Interviewer: What chemical problem does this site pose?

Designer: The target, an Asp23/Gls24 family envelope stress response protein from [Eubacterium] infirmum, presents a strand, a helix and neighboring loops. A binder must satisfy backbone hydrogen-bonding groups while fitting a mixture of greasy and polar side chains. All structures and outcomes here are computed, and none is measured.

Interviewer: The target sequence is: MSNESKHGDVHLSNDFIAICIASCVRTIEGVVDFDDSLPQNLSINMLRREAKASRGVKLYRKNDCLGIDLYIIVSYGVQIPQLAWHIQRTVKTYVKEIIGINTEEINVHVQGVRILGENL

Our starting minibinder, of 89 residues, is: MKIELDFDLGEDETFAEWVRRVEELAAALADEVEEVTFRLRPNAAAAEDDLDEEGSPWLREALDNGTLTVTAREGDDGTYSITYRFRRR

Backbone model:
Amino acid sequence: MSNESKHGDVHLSNDFIAICIASCVRTIEGVVDFDDSLPQNLSINMLRREAKASRGVKLYRKNDCLGIDLYIIVSYGVQIPQLAWHIQRTVKTYVKEIIGINTEEINVHVQGVRILGENL
Amino acid sequence: MKIELDFDLGEDETFAEWVRRVEELAAALADEVEEVTFRLRPNAAAAEDDLDEEGSPWLREALDNGTLTVTAREGDDGTYSITYRFRRR
Repeated sequence: MSNESKHGDVHLSNDFIAICIASCVRTIEGVVDFDDSLPQNLSINMLRREAKASRGVKLYRKNDCLGIDLYIIVSYGVQIPQLAWHIQRTVKTYVKEIIGINTEEINVHVQGVRILGENL
Repeated sequence: MKIELDFDLGEDETFAEWVRRVEELAAALADEVEEVTFRLRPNAAAAEDDLDEEGSPWLREALDNGTLTVTAREGDDGTYSITYRFRRR
């Protein structure tokens, strides 16, 4: 079952929500990308482009709220605890305001670092 | 061996200064434990919103070569925690 939104007539799937969250996280300064070594989020009905777009975002249910795991690569030199805190606040606000869902937990897993412009 | 520490902000300490203490202790524990978690009470981290570009060279090197994973968690009570997990692979 997909998570319900506050729009009433539309039931957003977890796959779509994951894509939205991934897009939000990619806009945050200090985040280079999601971890490419993780398996894509595939479901039987998911397009390959959608699976790639949501890679590194895992969603689960806890107490009728949304739990989120993010697996990311960050810019070399950032203070990781500060960036992770910023990501958590940004995602929580985004999911509540834009998607209409309350989040219970947001976990940020920093898998590595990358020097911007050096690893293109 | 996994340990968890209540690692609150000092009275006049900024979040950036707290992060520096966390990083120093994590580096000191790298060969002693599999995992260390630093817990920060709710609302302490909310006072700091400026991102600093400078991070620990040791931690950056460990992340780059895959011997370290860092996970930040927000609990349902608003507790912030950061876990340094050390791997030998």

Each variant mutates the best binder so far, the reference. How does p.Glu54Val/p.Arg73Phe fare?

Designer: The predicted effect is negative. Binder Glu54, in a loop, only grazes target Gly77 and Gln79, while Arg73, on the binder's third strand, rests against target Asn107. Both become hydrophobic and no reliable pose emerges, so their roles can't be separated.

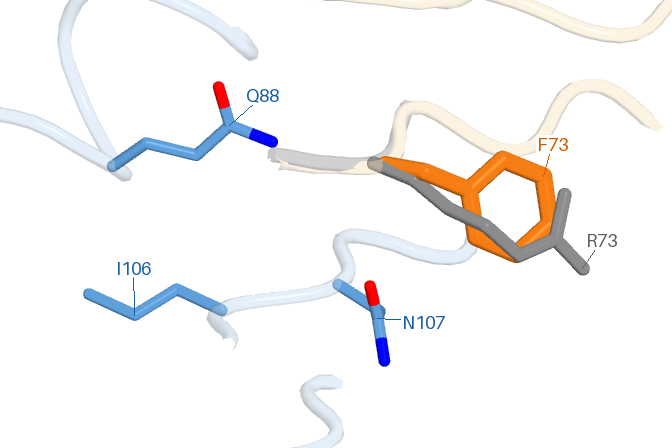
Binder p.Arg73Phe near target Gln88, Ile106 and Asn107, with the old side chain gray, the new orange and target residues blue. Each close-up shows one of several predicted models, with close polar atoms joined by dashes; the description keeps to bonds found in a majority of the models.

Interviewer: What about p.Ala16Pro?

Designer: It is computed to be neutral. Either residue only brushes target Gln79 and Gln82. Proline often disrupts helices, but this spot early in the binder's first helix seems to tolerate it.

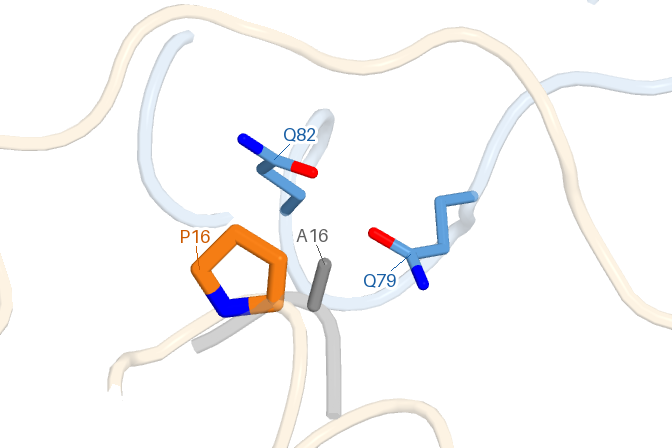
Binder p.Ala16Pro near target Gln79 and Gln82.

Interviewer: And p.Thr69Ser/p.Arg73Glu?

Designer: That pair is computed to be unfavorable, and its placement is uncertain. On the third strand, Thr69 skims target Val110 and Gln111 and loses a methyl, while position 73 reverses charge. Arginine may suit target Asn107, though neither replacement so far comes alone.

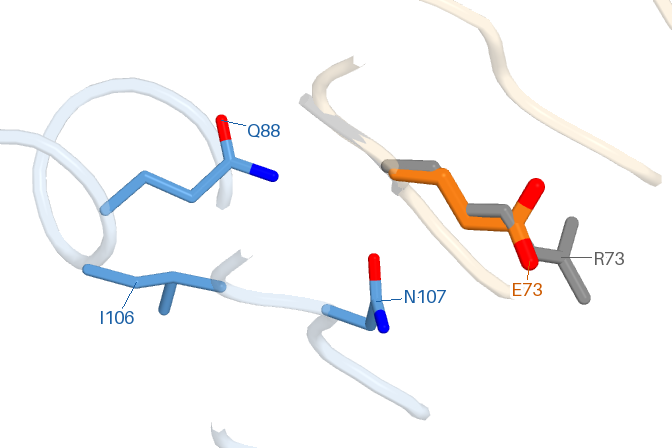
Binder p.Arg73Glu near target Gln88, Ile106 and Asn107.

Interviewer: What does p.Tyr80His do?

Designer: Its predicted effect is strongly negative. From the binder's fourth strand, Tyr80 lies against target Trp85 and Gln88 and hydrogen-bonds to the backbone of target Pro81. Histidine gives no dependable model, probably being too short to do both jobs.

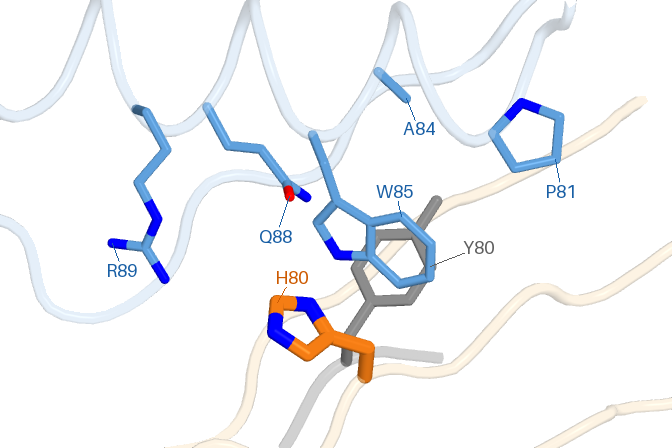
Binder p.Tyr80His near target Pro81, Trp85 and Gln88.

Interviewer: How about p.Ala46Gly/p.Asp52Gln?

Designer: The prediction is essentially unchanged. Ala46, in the binder's second helix, has only a faint touch on target Trp85 and Arg89, which glycine gives up. Loop position 52 makes no lasting target contact either way, so little seems at stake.

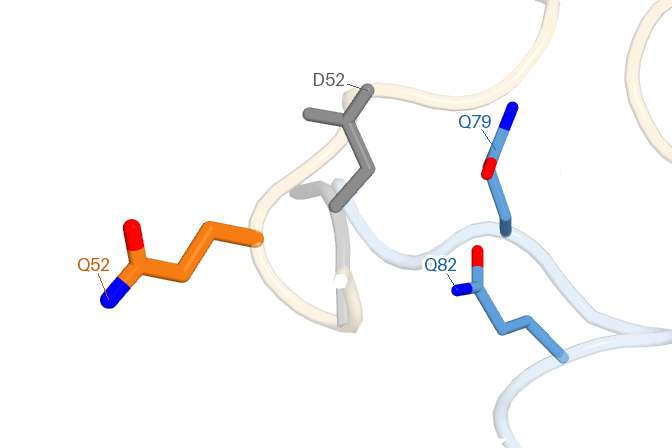
Binder p.Asp52Gln near target Gln79 and Gln82.

Interviewer: And p.Thr71Asp?

Designer: This is computed to be unfavorable. Thr71, on the third strand, both touches and hydrogen-bonds to target His109. Aspartate leaves the pose unresolved. It could accept a hydrogen bond, but it favors strands less than threonine does, which may matter here.

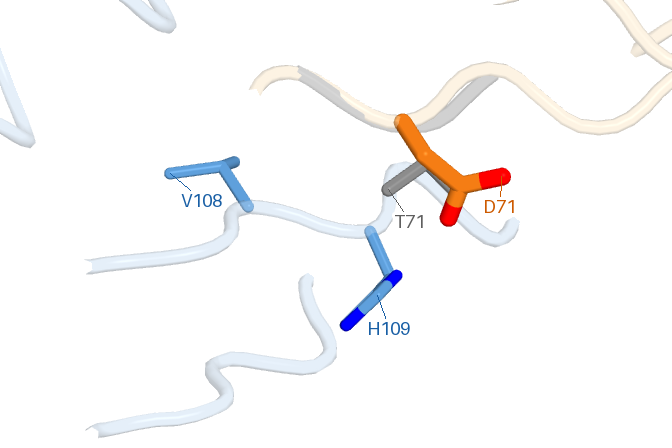
Binder p.Thr71Asp near target Val108 and His109.

Interviewer: What happens with p.Glu74Leu/p.Tyr80Ala?

Designer: The predicted effect is severely negative, with no trustworthy complex. Glu74, on the third strand, pairs its backbone with target Ile106, which leucine could also do. I suspect the loss of the binder's tyrosine ring and hydroxyl, given the histidine result, but leucine may contribute.

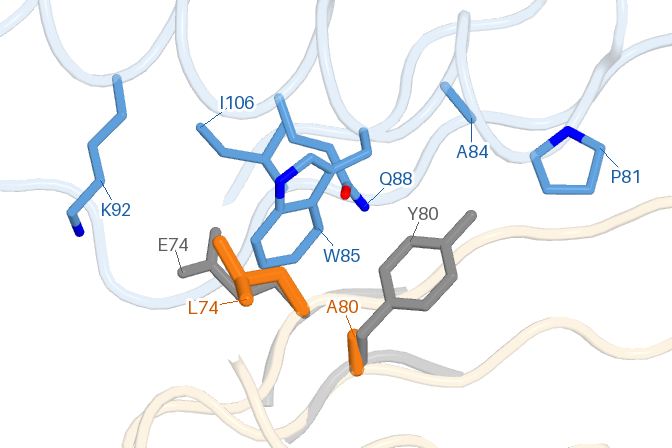
Binder p.Glu74Leu/p.Tyr80Ala near target Pro81, Trp85, Gln88 and Ile106.

Interviewer: Take p.Phe15His/p.Glu53Thr.

Designer: Together they are computed to be highly unfavorable. Phe15, in the first helix, covers target Pro81 and Gln82, and loop residue Glu53 just reaches target Gly77 and Val78. The variant can't be placed reliably. A more polar ring may cover proline poorly, but neither mutation is isolated.

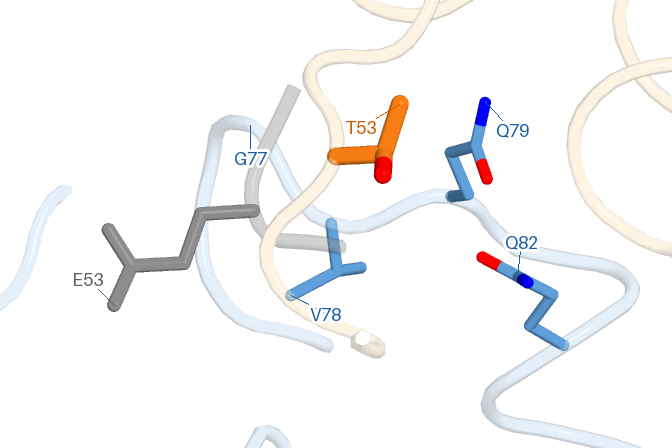
Binder p.Glu53Thr, overlaid on the reference pose, near target Gly77, Val78 and Gln79.

Interviewer: What of p.Leu63Gln?

Designer: Here the predicted effect is negative. Leu63, in the binder's third helix, nestles against target Ile80, Val110 and Val113. Glutamine yields no clear pose, presumably because this greasy patch offers its amide little to bond with.

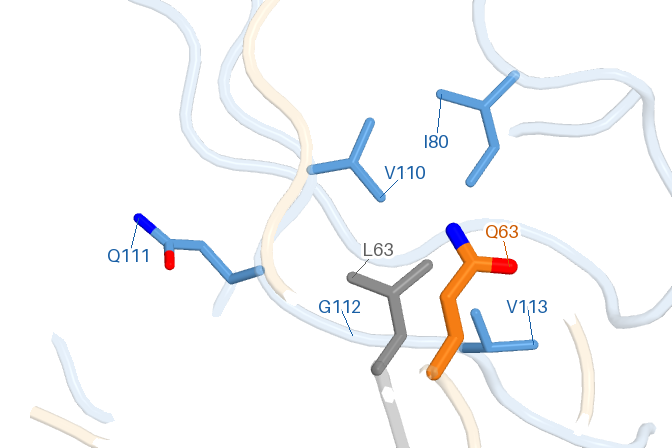
Binder p.Leu63Gln near target Ile80, Val110 and Val113.

Interviewer: And p.Glu53Ile?

Designer: It is computed to be unfavorable, with the binding mode in doubt. Glutamate's marginal contacts with target Gly77 and Val78 don't explain that.

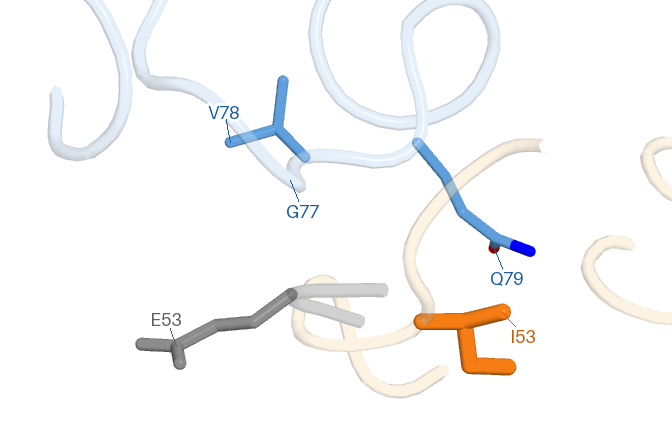
Binder p.Glu53Ile, overlaid on the reference pose, near target Gly77, Val78 and Gln79.

Interviewer: How does p.Glu53Leu/p.Ala72Ser compare?

Designer: A negative effect is predicted, without a settled pose. Ala72, on the third strand, uses its backbone to pair with target Val108 and hydrogen-bond to target Gln88. Serine could keep those bonds, and since replacing Glu53 alone is already costly, that change might account for the result.

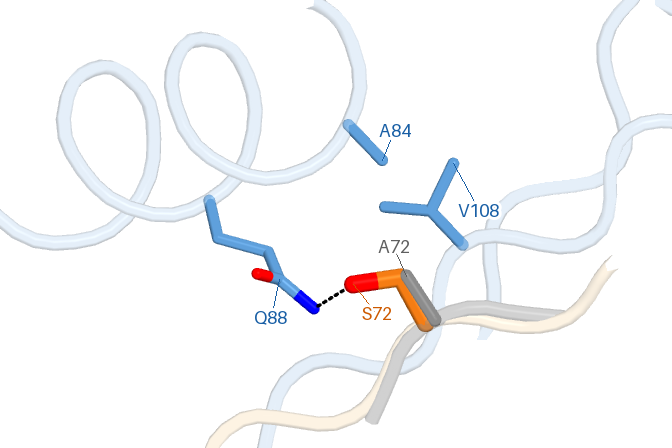
Binder p.Ala72Ser near target Ala84, Gln88 and Val108.

Interviewer: What about p.Glu74Trp?

Designer: That is computed to be favorable, and it becomes the reference. The backbone pairing with target Ile106 remains, and the indole now lies against target Trp85, Gln88, Arg89 and Lys92. A broad ring plausibly suits their aromatic surface and long side chains. Binder Asp76 also gains a backbone bond to target Glu104, extending the strand pairing.

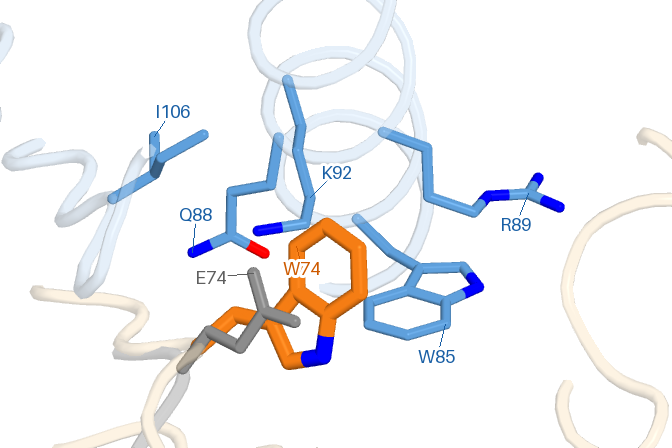
Binder p.Glu74Trp near target Trp85, Gln88, Arg89, Lys92 and Ile106.

Interviewer: With Trp74 in place, what does p.Glu54His/p.Ala72Thr do?

Designer: The predicted effect is strongly negative, and no convincing arrangement appears. Binder Glu54 has only glancing contact with target Gly77 and Gln79. Threonine puts a branched, polar group where Ala72 pairs with target Val108, which may fit badly, but either mutation could be responsible.

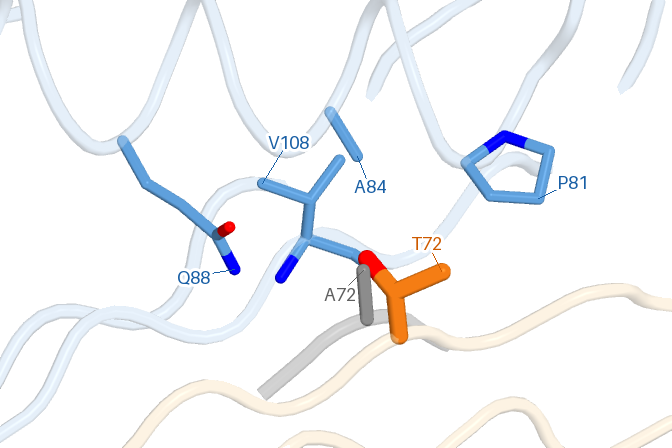
Binder p.Ala72Thr near target Pro81, Ala84, Gln88 and Val108.

Interviewer: And p.Phe15Leu/p.Ala72Lys?

Designer: This combination is computed to be very unfavorable, with no credible pose. Binder Phe15 by now contacts target Pro81, Gln82 and Trp85, and leucine offers less surface. Lysine may also bury a charge against the target helix. Their shares are unknown.

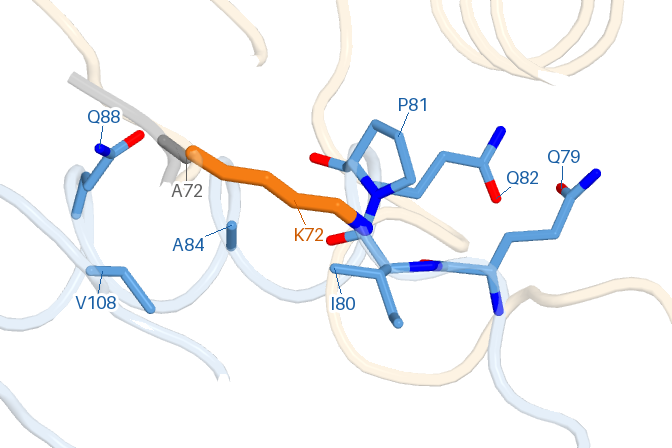
Binder p.Ala72Lys, overlaid on the reference pose, near target Ile80, Pro81, Ala84 and Val108.

Interviewer: What comes of p.Val70Phe?

Designer: The predicted effect is neutral, so valine stays. This third-strand position keeps its backbone pairing with target Val110 and its contact with target Ile80, and the ring adds packing on target Pro81 and Val110. Binder Leu59 also reaches target Ile80. However, binder Phe15, Val19 and Tyr80 lose contact with target Pro81, Gln79 and Gln88, respectively. Gains and losses seem to cancel.

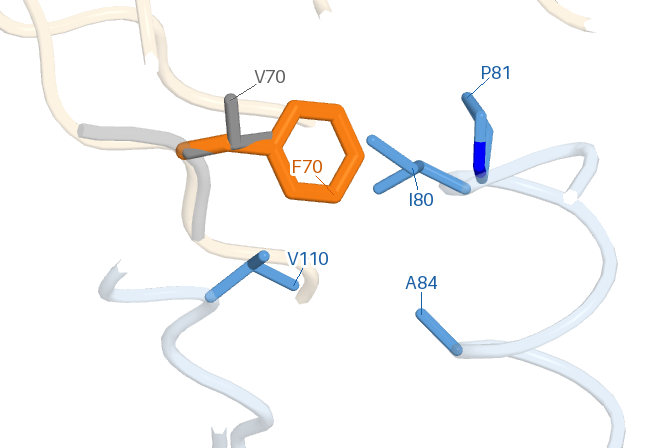
Binder p.Val70Phe near target Ile80, Pro81 and Val110.

Interviewer: How about p.Glu23Asp/p.Ala72Phe?

Designer: It is computed to be strongly favorable, and both mutations enter the reference. Phe72 keeps alanine's backbone bonds and adds packing against target Ile80, Pro81, Ala84 and Val110. In the first helix, Asp23 gives up glutamate's slight contact with target Gln79, Ile80 and Pro81. Filling a hydrophobic hollow is the likelier cause, though it isn't isolated.

The pose shifts too. Binder Leu59 meets target Ile80, binder Val70 packs against target Val110, and binder Tyr80 hydrogen-bonds to target Gln88. Meanwhile, binder Phe15 leaves target Pro81 and Gln82, and binder Val19 leaves target Gln79.

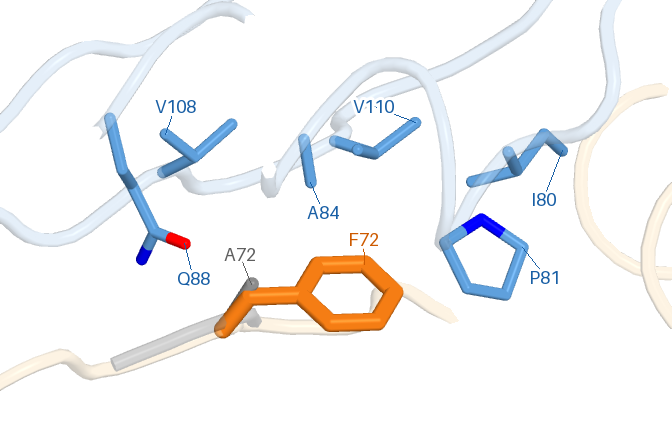
Binder p.Ala72Phe near target Ile80, Pro81, Ala84 and Val110.

Interviewer: And p.Val70Lys/p.Phe72Leu?

Designer: A large negative effect is predicted, and the pose becomes indeterminate. Lysine brings charge to where binder Val70 meets target Val110, while leucine probably fills the hollow beside target Ala84 less fully. Either could spoil the same hydrophobic patch.

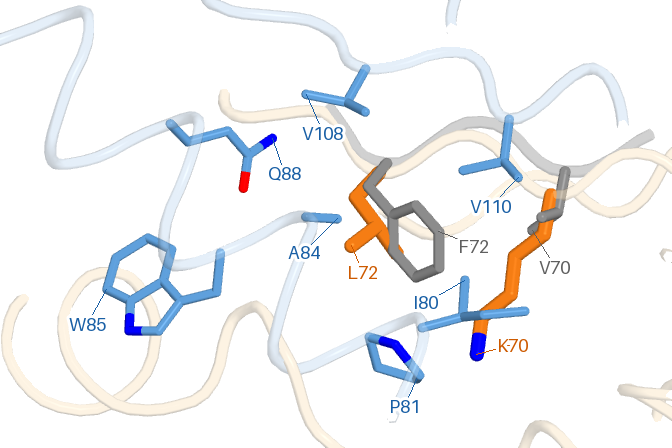
Binder p.Val70Lys/p.Phe72Leu, overlaid on the reference pose, near target Ile80, Pro81, Ala84 and Val110.

Interviewer: What does p.Arg60Asn/p.Asp76Asn do?

Designer: The predicted effect is positive, and both are kept. In the third helix, Arg60 simply leans on target Tyr76. Asn60 retains that, touches target Gly77, and hydrogen-bonds to the backbone of target Gly77 and Val78. In the binder's loop, Asn76 trades a salt bridge with target Lys92 for a hydrogen bond, keeping its packing and backbone bond with target Glu104 without the like charge. Either change may help.

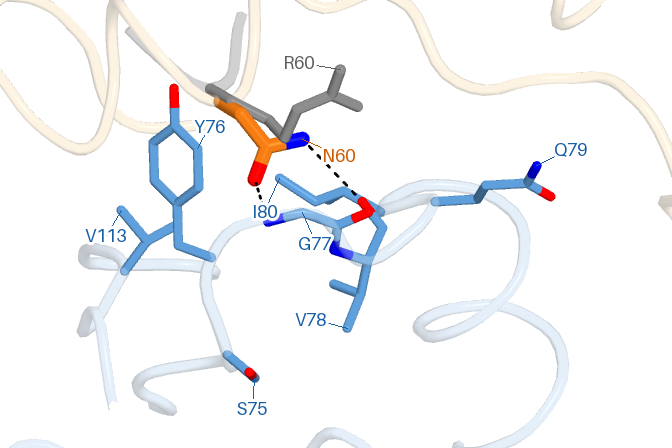
Binder p.Arg60Asn near target Tyr76, Gly77 and Val78.

Interviewer: Which design is best overall?

Designer: That one, carrying p.Glu23Asp/p.Arg60Asn/p.Ala72Phe/p.Glu74Trp/p.Asp76Asn. It is computed to be far more favorable than the start, with a confidently modelled interface. Its sequence is: MKIELDFDLGEDETFAEWVRRVDELAAALADEVEEVTFRLRPNAAAAEDDLDEEGSPWLNEALDNGTLTVTFRWGNDGTYSITYRFRRR

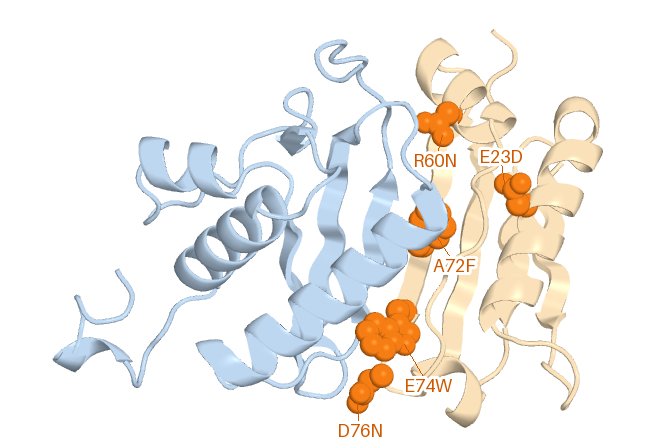
The final complex, with the target pale blue, the binder pale orange and side chains that differ from the start as orange spheres.

Interviewer: So what does this target want from a binder?

Designer: The predictions favor backbone pairing from binder positions 70, 72, 74 and 76 to target Val110, Val108, Ile106 and Glu104, backed by aromatic side chains. Binder Phe72 fills the hollow around target Ile80, Pro81 and Ala84, while binder Trp74 and Tyr80 cover target Trp85 and Gln88. Binder positions 63 and 70 suit hydrophobic residues facing target Val110, and 71 suits threonine beside target His109. As a pair, asparagines at binder positions 60 and 76 are favored, bonding to the target's loop backbone and Lys92.

The predictions discourage shrinking binder Tyr80, making Leu63 polar, putting aspartate at 71 or making Glu53 hydrophobic. On weaker evidence from paired mutations, they also favor keeping binder Phe15, Glu54 and Arg73, and avoiding polar or charged side chains at 70 and 72.